# Substitutions in a helical minibinder against an RNase H type-1 domain

The starting design is a 69-residue minibinder that lays its second and third helices against an RNase H type-1 domain-containing protein. All structures and binding outcomes here are computed predictions, and none has been measured in an assay.

Target sequence: MKVYTDGSGNGKVCYVTADGRVRIKEYENVTNNEAEYLAVLLAVKELKGNLDVYSDSQLVVQQLNRKWSIRKDRLRKYAEMIWKHCEHRRVRFYWIPREKNPAGKVLG

Starting binder sequence: MLERLLRDPAFLRNAREYLDNSRIFEIMMDTFLSAIIDESDDPEERRAAAEMARNAERYRREIVRILRQ

This is the structural model for those sequences.
Amino acid sequence: MKVYTDGSGNGKVCYVTADGRVRIKEYENVTNNEAEYLAVLLAVKELKGNLDVYSDSQLVVQQLNRKWSIRKDRLRKYAEMIWKHCEHRRVRFYWIPREKNPAGKVLG
Amino acid sequence: MLERLLRDPAFLRNAREYLDNSRIFEIMMDTFLSAIIDESDDPEERRAAAEMARNAERYRREIVRILRQ
Repeated sequence: MKVYTDGSGNGKVCYVTADGRVRIKEYENVTNNEAEYLAVLLAVKELKGNLDVYSDSQLVVQQLNRKWSIRKDRLRKYAEMIWKHCEHRRVRFYWIPREKNPAGKVLG
Repeated sequence: MLERLLRDPAFLRNAREYLDNSRIFEIMMDTFLSAIIDESDDPEERRAAAEMARNAERYRREIVRILRQ
């Protein structure tokens, strides 16, 4: 199933599924990159089965695909939690332009 | 296409959640229609979904009116 994610430095995160589910949650004291990670974590934690996860954060997508190193401890912890929730199923991470991200439109 | 949406349990559940938020409703509906446009094997279905997406405000108003009866 396709799911779109977005996170904002104001602490709001969102995912939108291809079947139209819209989920919004707020976190305190998070950076923009942390919010982007938390949006993905929320999606893989709440949604089951095989997922195609879309984000407009190149950092998050490349780090989750193990193409870029993760230097910040908080981001690495989030990535490890995401990978753990993806065990025993196929979860793939893709980048999309912000203009094509419905989750960003929700938060916008 | 309208009849299809009104019989789809996932669409109905998601639509009822945002009856009072036209902006999120239209984003939700556009996301649903885009998945049909991208993934359906039926050209007529893809065309109907695309037509509905081009007229999203009109169809949202119609759907909301039906669901509020």

The target presents a strand–loop–strand segment from Val16 to Val22, beside a helix bearing Pro102, Lys105 and Val106. From the binder's second helix, Ala10 touches target Asp19, while Asn14 and Tyr18 hydrogen-bond to the backbone of Asp19 and Val22, respectively.

On the binder's third helix, Arg23 hydrogen-bonds to the backbone of target Lys105 and Val106, and Ile27 rests against both residues and Pro102. Binder Ile24 meets Val22, Met28 covers Gly20, Thr31 lies against Val16 and Ala18, Phe32 touches Asp19, and Glu39 forms a salt bridge with Lys2.

Each variant is made from, and compared with, the best design so far, called the parent. Substitutions always refer to the binder.

## Phe32Ile

Swapped into the starting design, Phe32Ile makes little difference to predicted binding. The phenyl ring lies against target Asp19, and isoleucine reaches both Asp19 and Gly20. Elsewhere, binder Ile24 picks up target Val106, while binder Ala10 loses Asp19. An aromatic ring seems unnecessary beside this loop. The parent stays as it is.

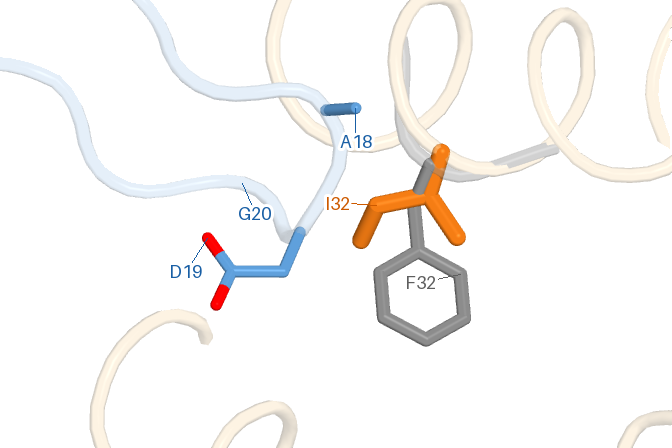
Phe32Ile beside target Ala18, Asp19 and Gly20, with the old side chain in gray, the new one in orange and target residues in blue. Each close-up shows one of several predicted models, with close polar atoms joined by dashes; the text follows the consensus of the predictions, so the two can differ.

## Ser22Pro

According to the model, Ser22Pro probably leaves recognition of the target intact. The position lies near the start of the third helix, and neither residue makes steady contact with the target. Binder Ile24 gains target Val106 and binder Asn14 loses Arg21, with no clear net effect. The substitution is not adopted here.

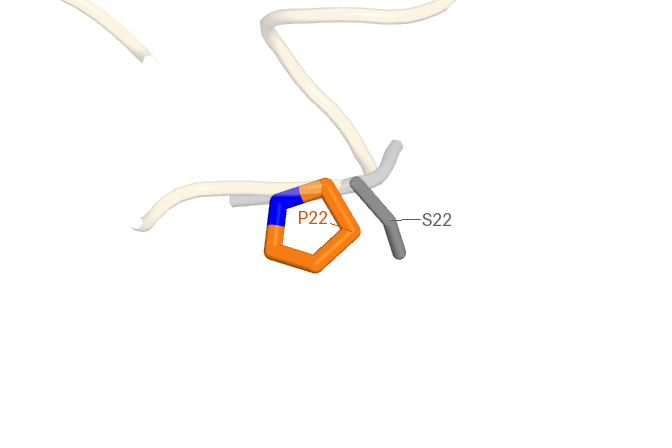
Ser22Pro, with no target residue close enough to be drawn.

## Asp30Glu/Phe32Ile/Ser34Asn

The Asp30Glu/Phe32Ile/Ser34Asn variant is predicted to bind better than the parent. Asp30 has no steady partner, whereas the longer glutamate just grazes target Lys105, a favorable pairing of charges. Ile32 reproduces the contact changes it makes alone, and position 34 stays clear of the target.

Since Phe32Ile alone is neutral, the gain may come from the other substitutions or from the combination. All three are carried forward in the new parent.

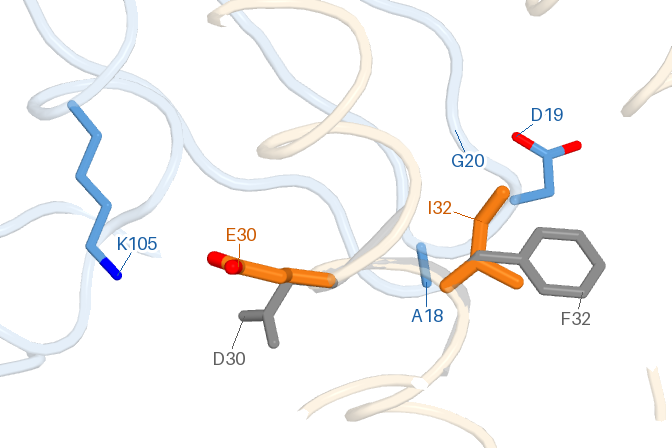
Phe32Ile and Asp30Glu with target Ala18, Asp19, Gly20 and Lys105.

## Tyr18Phe

With Tyr18Phe, the binder's hold on the target is expected to loosen sharply. Tyrosine both leans against target Val22 and hydrogen-bonds to its backbone, and with phenylalanine the model cannot place the binder reliably. Only the hydroxyl is removed, which suggests that its bond to the strand is an important anchor. Tyr18 stays.

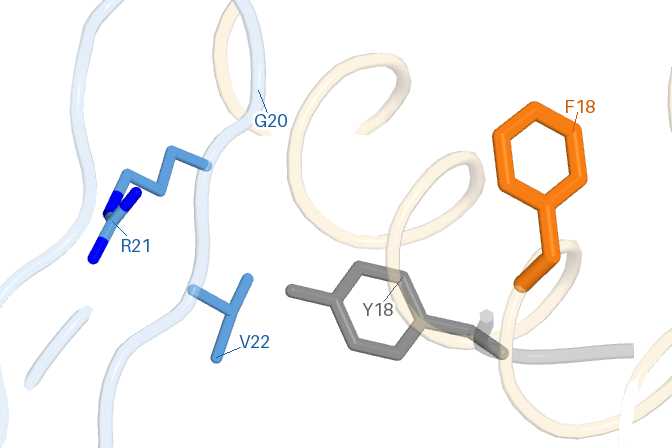
Tyr18Phe laid onto the parent's pose, near target Gly20, Arg21 and Val22.

## Ile32Gly

Predicted affinity after Ile32Gly is greatly reduced. Isoleucine covers target Asp19 and Gly20, and the glycine variant has no dependable binding mode. Glycine removes that cover and also favors helices poorly, so either effect could contribute. With phenylalanine and isoleucine both acceptable, the position appears to need hydrophobic bulk, and Ile32 is retained.

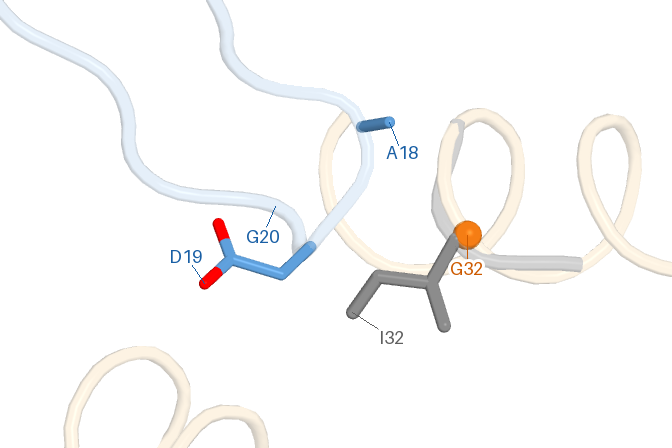
Ile32Gly next to target Ala18, Asp19 and Gly20.

## Ala56Leu

Introduced into the parent, Ala56Leu strongly boosts predicted binding. Neither residue at this position in the fifth helix is in steady contact with the target, so the contacts do not explain the gain. Leucine may fill space within the binder and steady the helices that do bind, but that is conjecture. This variant becomes the parent.

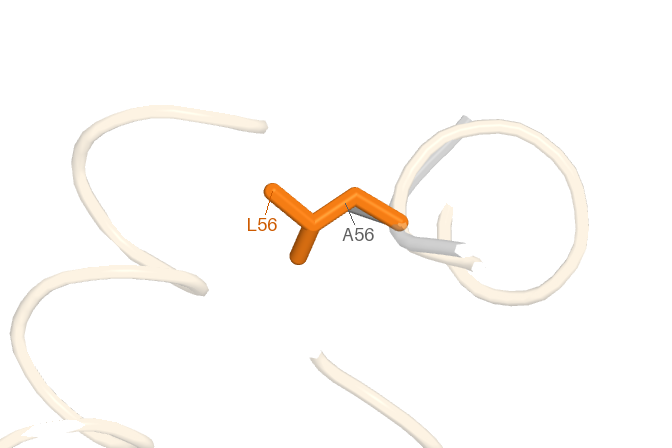
Ala56Leu, with no target residue within drawing range.

## Ser22Pro on the Leu56 parent

In this background, the model suggests that Ser22Pro enhances recognition of the target. Again, neither serine nor proline engages the target. Proline is often well suited to the first turn of a helix and could stiffen the approach to binder Arg23 and Ile24. The same substitution is neutral in the starting design, so any such benefit seems to depend on the surrounding sequence. Pro22 is carried forward.

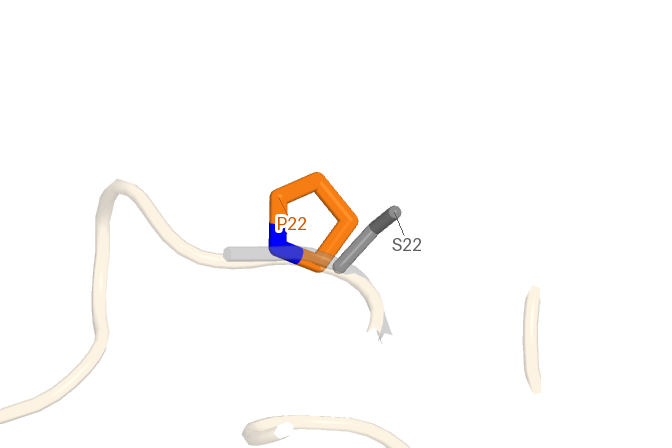
Ser22Pro in the Leu56 background, with no target residue near enough to show.

## Ile24Glu

The Ile24Glu variant performs far worse than the parent in the binding prediction. Binder Ile24 spans target Val22 and Val106, linking the strand to the helix, and with glutamate no convincing complex emerges. A carboxylate between these valines would probably shed water without finding a compensating partner. The parent is kept.

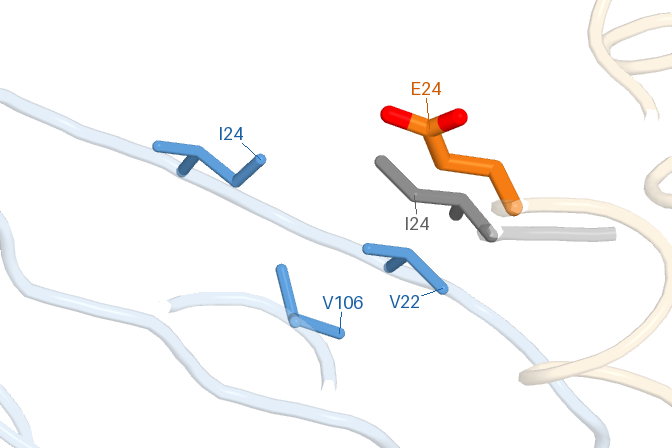
Ile24Glu with the target's Val22, Ile24 and Val106.

## Asn14Ser/Ile27Arg/Met28Leu

With Asn14Ser/Ile27Arg/Met28Leu in place, the modelled hold on the target weakens drastically. In the parent, Asn14 bonds to the target loop at Asp19, Ile27 nestles against Pro102, Lys105 and Val106, and Met28 covers Gly20. The variant's position on the target is uncertain. Arginine on a largely nonpolar patch beside a lysine is a plausible liability, but this variant cannot separate the three effects. None is kept.

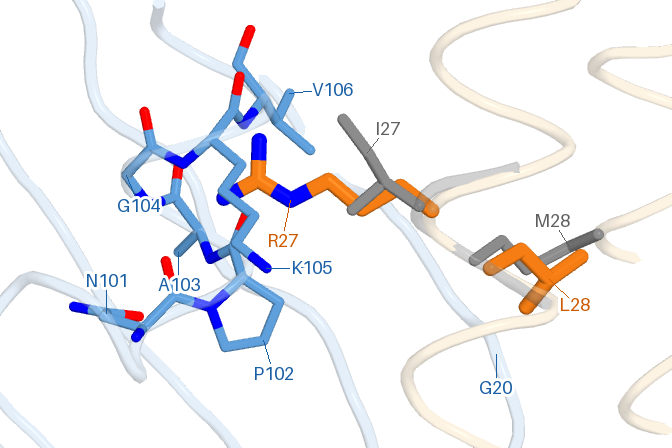
Ile27Arg and Met28Leu laid onto the parent's pose, with target Gly20 and the stretch from Asn101 to Val106.

## Ile24Phe

Computed affinity falls steeply after Ile24Phe. Isoleucine's contacts with target Val22 and Val106 give way to a complex the model cannot settle on. Phenylalanine is hydrophobic too, so its large, flat ring probably fits the space poorly. Taken with the glutamate result, this suggests that shape matters alongside nonpolar character. The binder keeps Ile24.

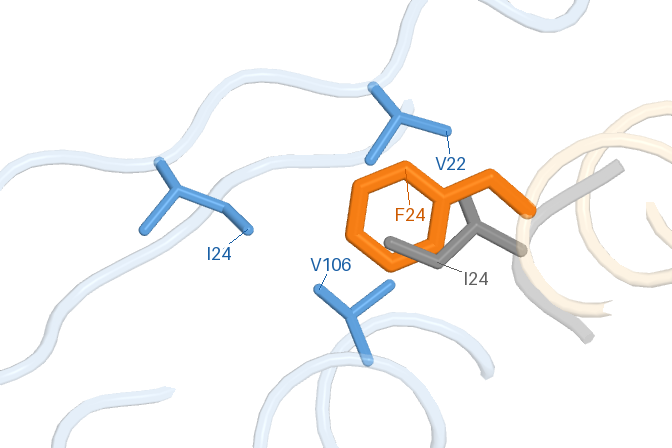
Ile24Phe beside the target's Val22, Ile24 and Val106.

## Asn14Ser

On its own, Asn14Ser impairs predicted binding. Asparagine hydrogen-bonds to the backbone of target Asp19 and lies along Gly20 and Arg21. Serine bonds to the Gly20 backbone instead and loses the other contacts, apparently being too short to cover the loop as well. It is not adopted. The loss is milder than with Asn14Ser/Ile27Arg/Met28Leu, implying that one or both of the other substitutions add to the damage there.

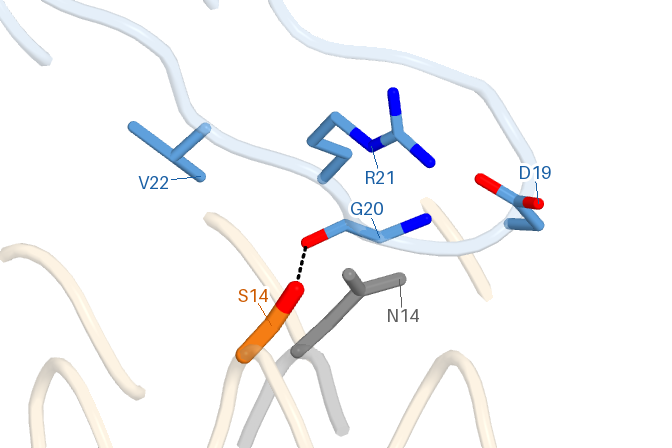
Asn14Ser against target Asp19, Gly20, Arg21 and Val22.

## Ala35Phe

By the model's estimate, Ala35Phe probably impairs recognition of the target. Alanine only brushes target Ala18, whereas phenylalanine presses against both Ala18 and Lys2. The added contact therefore brings no benefit. The ring may crowd this edge of the site, although the contacts alone do not show why it is unfavorable. Ala35 remains.

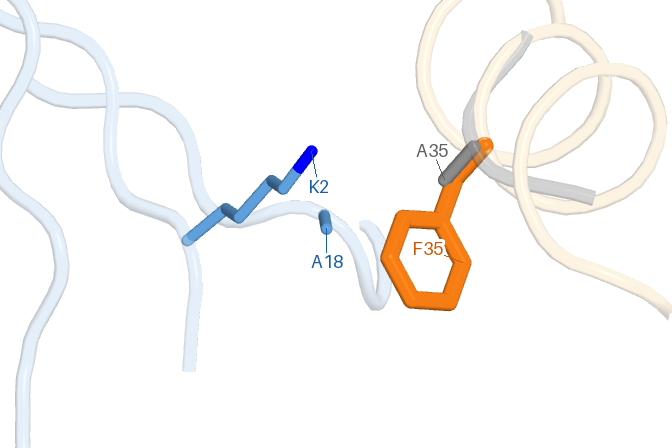
Ala35Phe near target Lys2 and Ala18.

## Asn14Trp/Glu30Asp/Thr31Leu

Asn14Trp/Glu30Asp/Thr31Leu is predicted to bind far worse than the parent. In the current parent, Glu30 forms a salt bridge with target Lys105, and Thr31 sits among Tyr4, Val16 and Pro102. The variant yields no trustworthy arrangement. Tryptophan replaces the loop-binding amide with a bulky ring, aspartate shortens the reach to the lysine, and leucine may overfill the threonine's niche. Their contributions cannot be separated, and the parent stands.

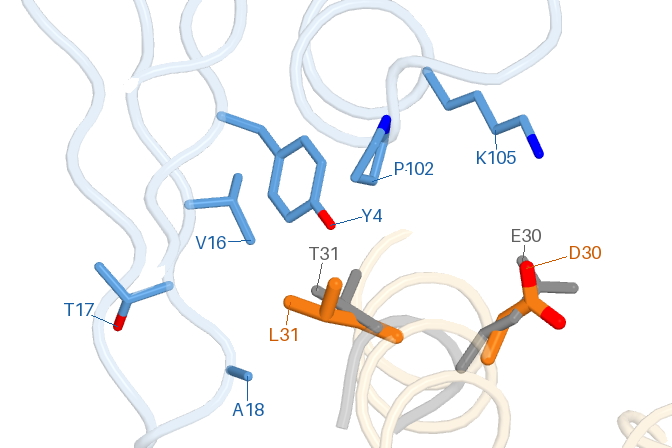
Thr31Leu and Glu30Asp with target Tyr4, Val16, Thr17, Ala18, Pro102 and Lys105.

## Tyr18Ile/Ile27Thr/Glu30Phe

Given Tyr18Ile/Ile27Thr/Glu30Phe, the binder's grip is expected to slacken greatly. Ile18 loses tyrosine's hydrogen bond and its packing against target Val22. The smaller Thr27 keeps Pro102 and Val106 but no longer reaches Lys105, and Phe30 gives up the salt bridge without finding another partner. Losing the hydroxyl at position 18 would fit the Tyr18Phe result, though all three substitutions may contribute. The variant is set aside.

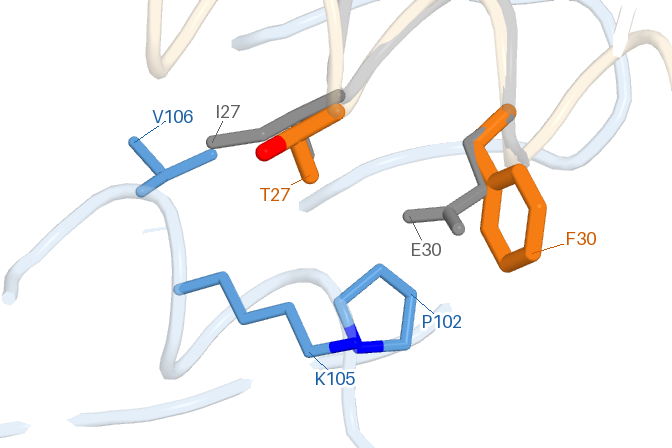
Ile27Thr and Glu30Phe beside target Pro102, Lys105 and Val106.

## Tyr18Trp

Modelled affinity is reduced by Tyr18Trp. Tryptophan can still donate a hydrogen bond, but it bonds to the backbone of target Gly20 and abandons Val22. The third helix adjusts too: Met28 gains target Val16 and Val22, while Ile24 loses Val22, Thr31 loses Val16 and Glu30 loses its bridge to Lys105. The substitute bond may explain why tryptophan fares less poorly than phenylalanine, but tyrosine's geometry seems to suit the strand better. Tyr18 is retained.

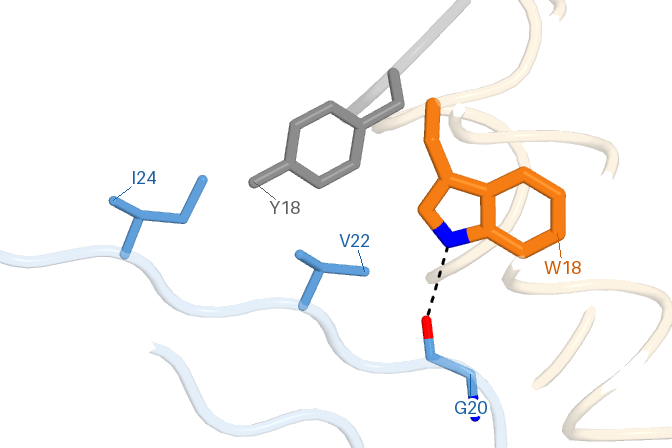
Tyr18Trp with the target's Gly20, Val22 and Ile24.

## Glu17Asp/Ile24Val/Thr31Arg

Placed in the parent, Glu17Asp/Ile24Val/Thr31Arg severely impairs predicted binding. Glu17 makes only glancing contact with target Val22, whereas Ile24 and Thr31 lie against the target's nonpolar surface. The variant cannot be positioned with confidence. A long, charged arginine looks hard to accommodate among target Tyr4, Val16 and Pro102, and valine may span the Val22–Val106 gap less well, but neither is tested alone. The parent is unchanged.

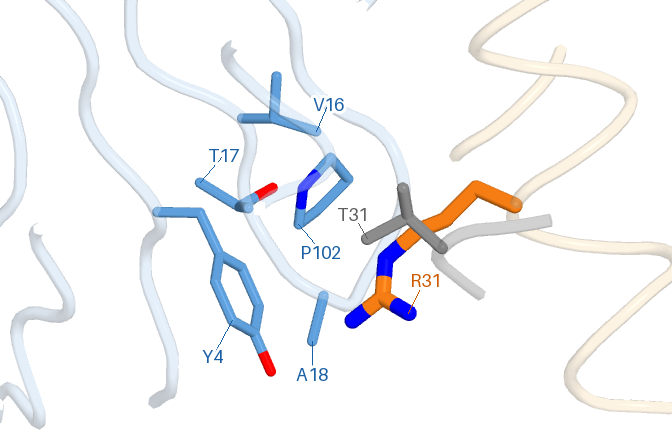
Thr31Arg among target Tyr4, Val16, Thr17, Ala18 and Pro102.

## Ile27Tyr

The model indicates that Ile27Tyr badly compromises recognition of the target. Isoleucine fits against target Pro102, Lys105 and Val106, and tyrosine leaves the bound arrangement unresolved. The likely difficulty is a long, rigid ring where a compact aliphatic side chain meets the target helix. Ile27 stays.

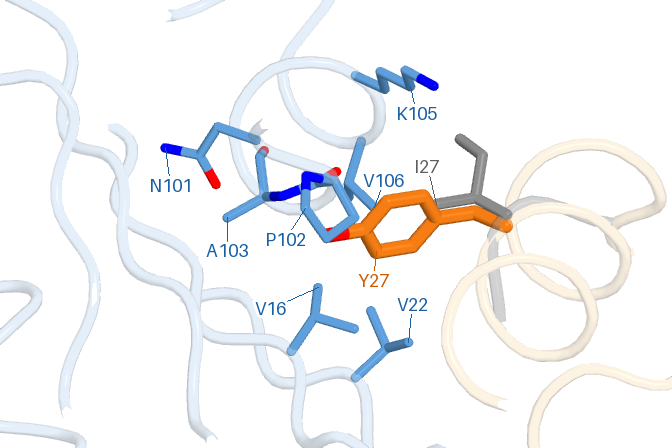
Ile27Tyr laid onto the parent's pose, with target Val16, Val22, Asn101, Pro102, Ala103, Lys105 and Val106.

## Asn14Leu/Ile24Lys/Glu30Thr

In predicted binding, Asn14Leu/Ile24Lys/Glu30Thr falls far below the parent. No reliable complex is obtained, so the explanation rests on chemistry. Leucine cannot make asparagine's side-chain hydrogen bond to the target loop, lysine brings a charge between target Val22 and Val106, and threonine cannot form a salt bridge with Lys105. The result fits the single substitutions at positions 14 and 24 without singling out either. None is carried forward.

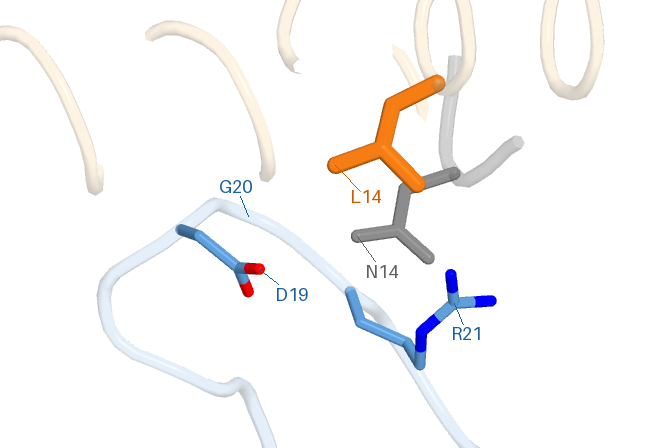
Asn14Leu next to target Asp19, Gly20 and Arg21.

## Glu30His

With Glu30His, the binder is expected to hold the target about as well as the parent does. Glutamate's salt bridge to target Lys105 disappears, and histidine makes no steady contact in its place. The bridge thus seems to contribute little, as is common for ion pairs exposed to water. It is also unlikely to explain the large losses in the combined variants that alter position 30. The parent keeps Glu30.

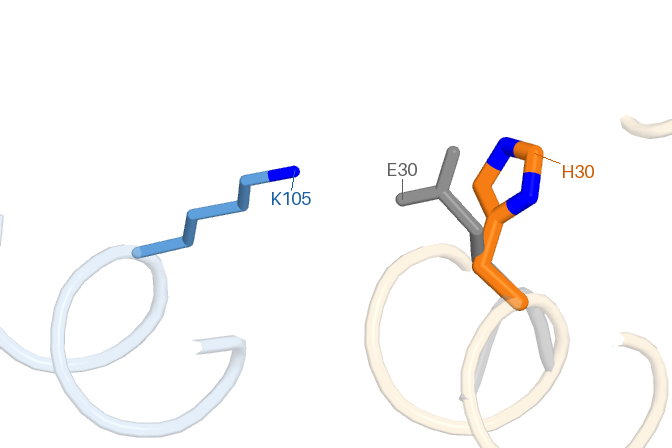
Glu30His beside target Lys105.

## What this target wants from a binder

The best design carries Ser22Pro/Asp30Glu/Phe32Ile/Ser34Asn/Ala56Leu. It is predicted to bind far better than the starting design, with a confidently modelled interface.

Final binder sequence: MLERLLRDPAFLRNAREYLDNPRIFEIMMETILNAIIDESDDPEERRAAAEMARNLERYRREIVRILRQ

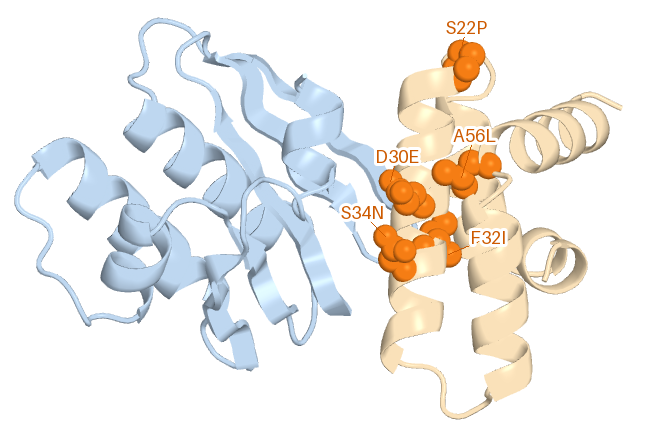
The final complex, with the target in pale blue, the binder in pale orange and side chains that differ from the start as orange spheres.

The predictions favor precisely placed hydrogen bonds to the target's backbone, from binder Asn14 to Asp19 and from binder Tyr18 to Val22. Beside these, they favor branched aliphatic side chains, with binder Ile24 between target Val22 and Val106 and Ile27 against the Pro102–Val106 helix. Binder position 32 needs hydrophobic cover for the Asp19–Gly20 loop, which either isoleucine or phenylalanine supplies.

Small Thr31 and flexible Met28 complete the binder's packing, though they are changed only in combinations. Its Arg23 backbone bonds and Glu39–Lys2 salt bridge persist but are untested, while the Glu30–Lys105 bridge appears dispensable. Away from the target, the predictions favor binder Leu56 and, in the later background, Pro22, possibly because they support the fold.

They argue against aromatic rings at binder positions 24, 27 and 35, charge at 24, glycine at 32, shortening Asn14 and removing the Tyr18 hydroxyl. No single substitution at the interface improves predicted binding here, so the favored approach is to preserve that close fit and refine the scaffold behind it.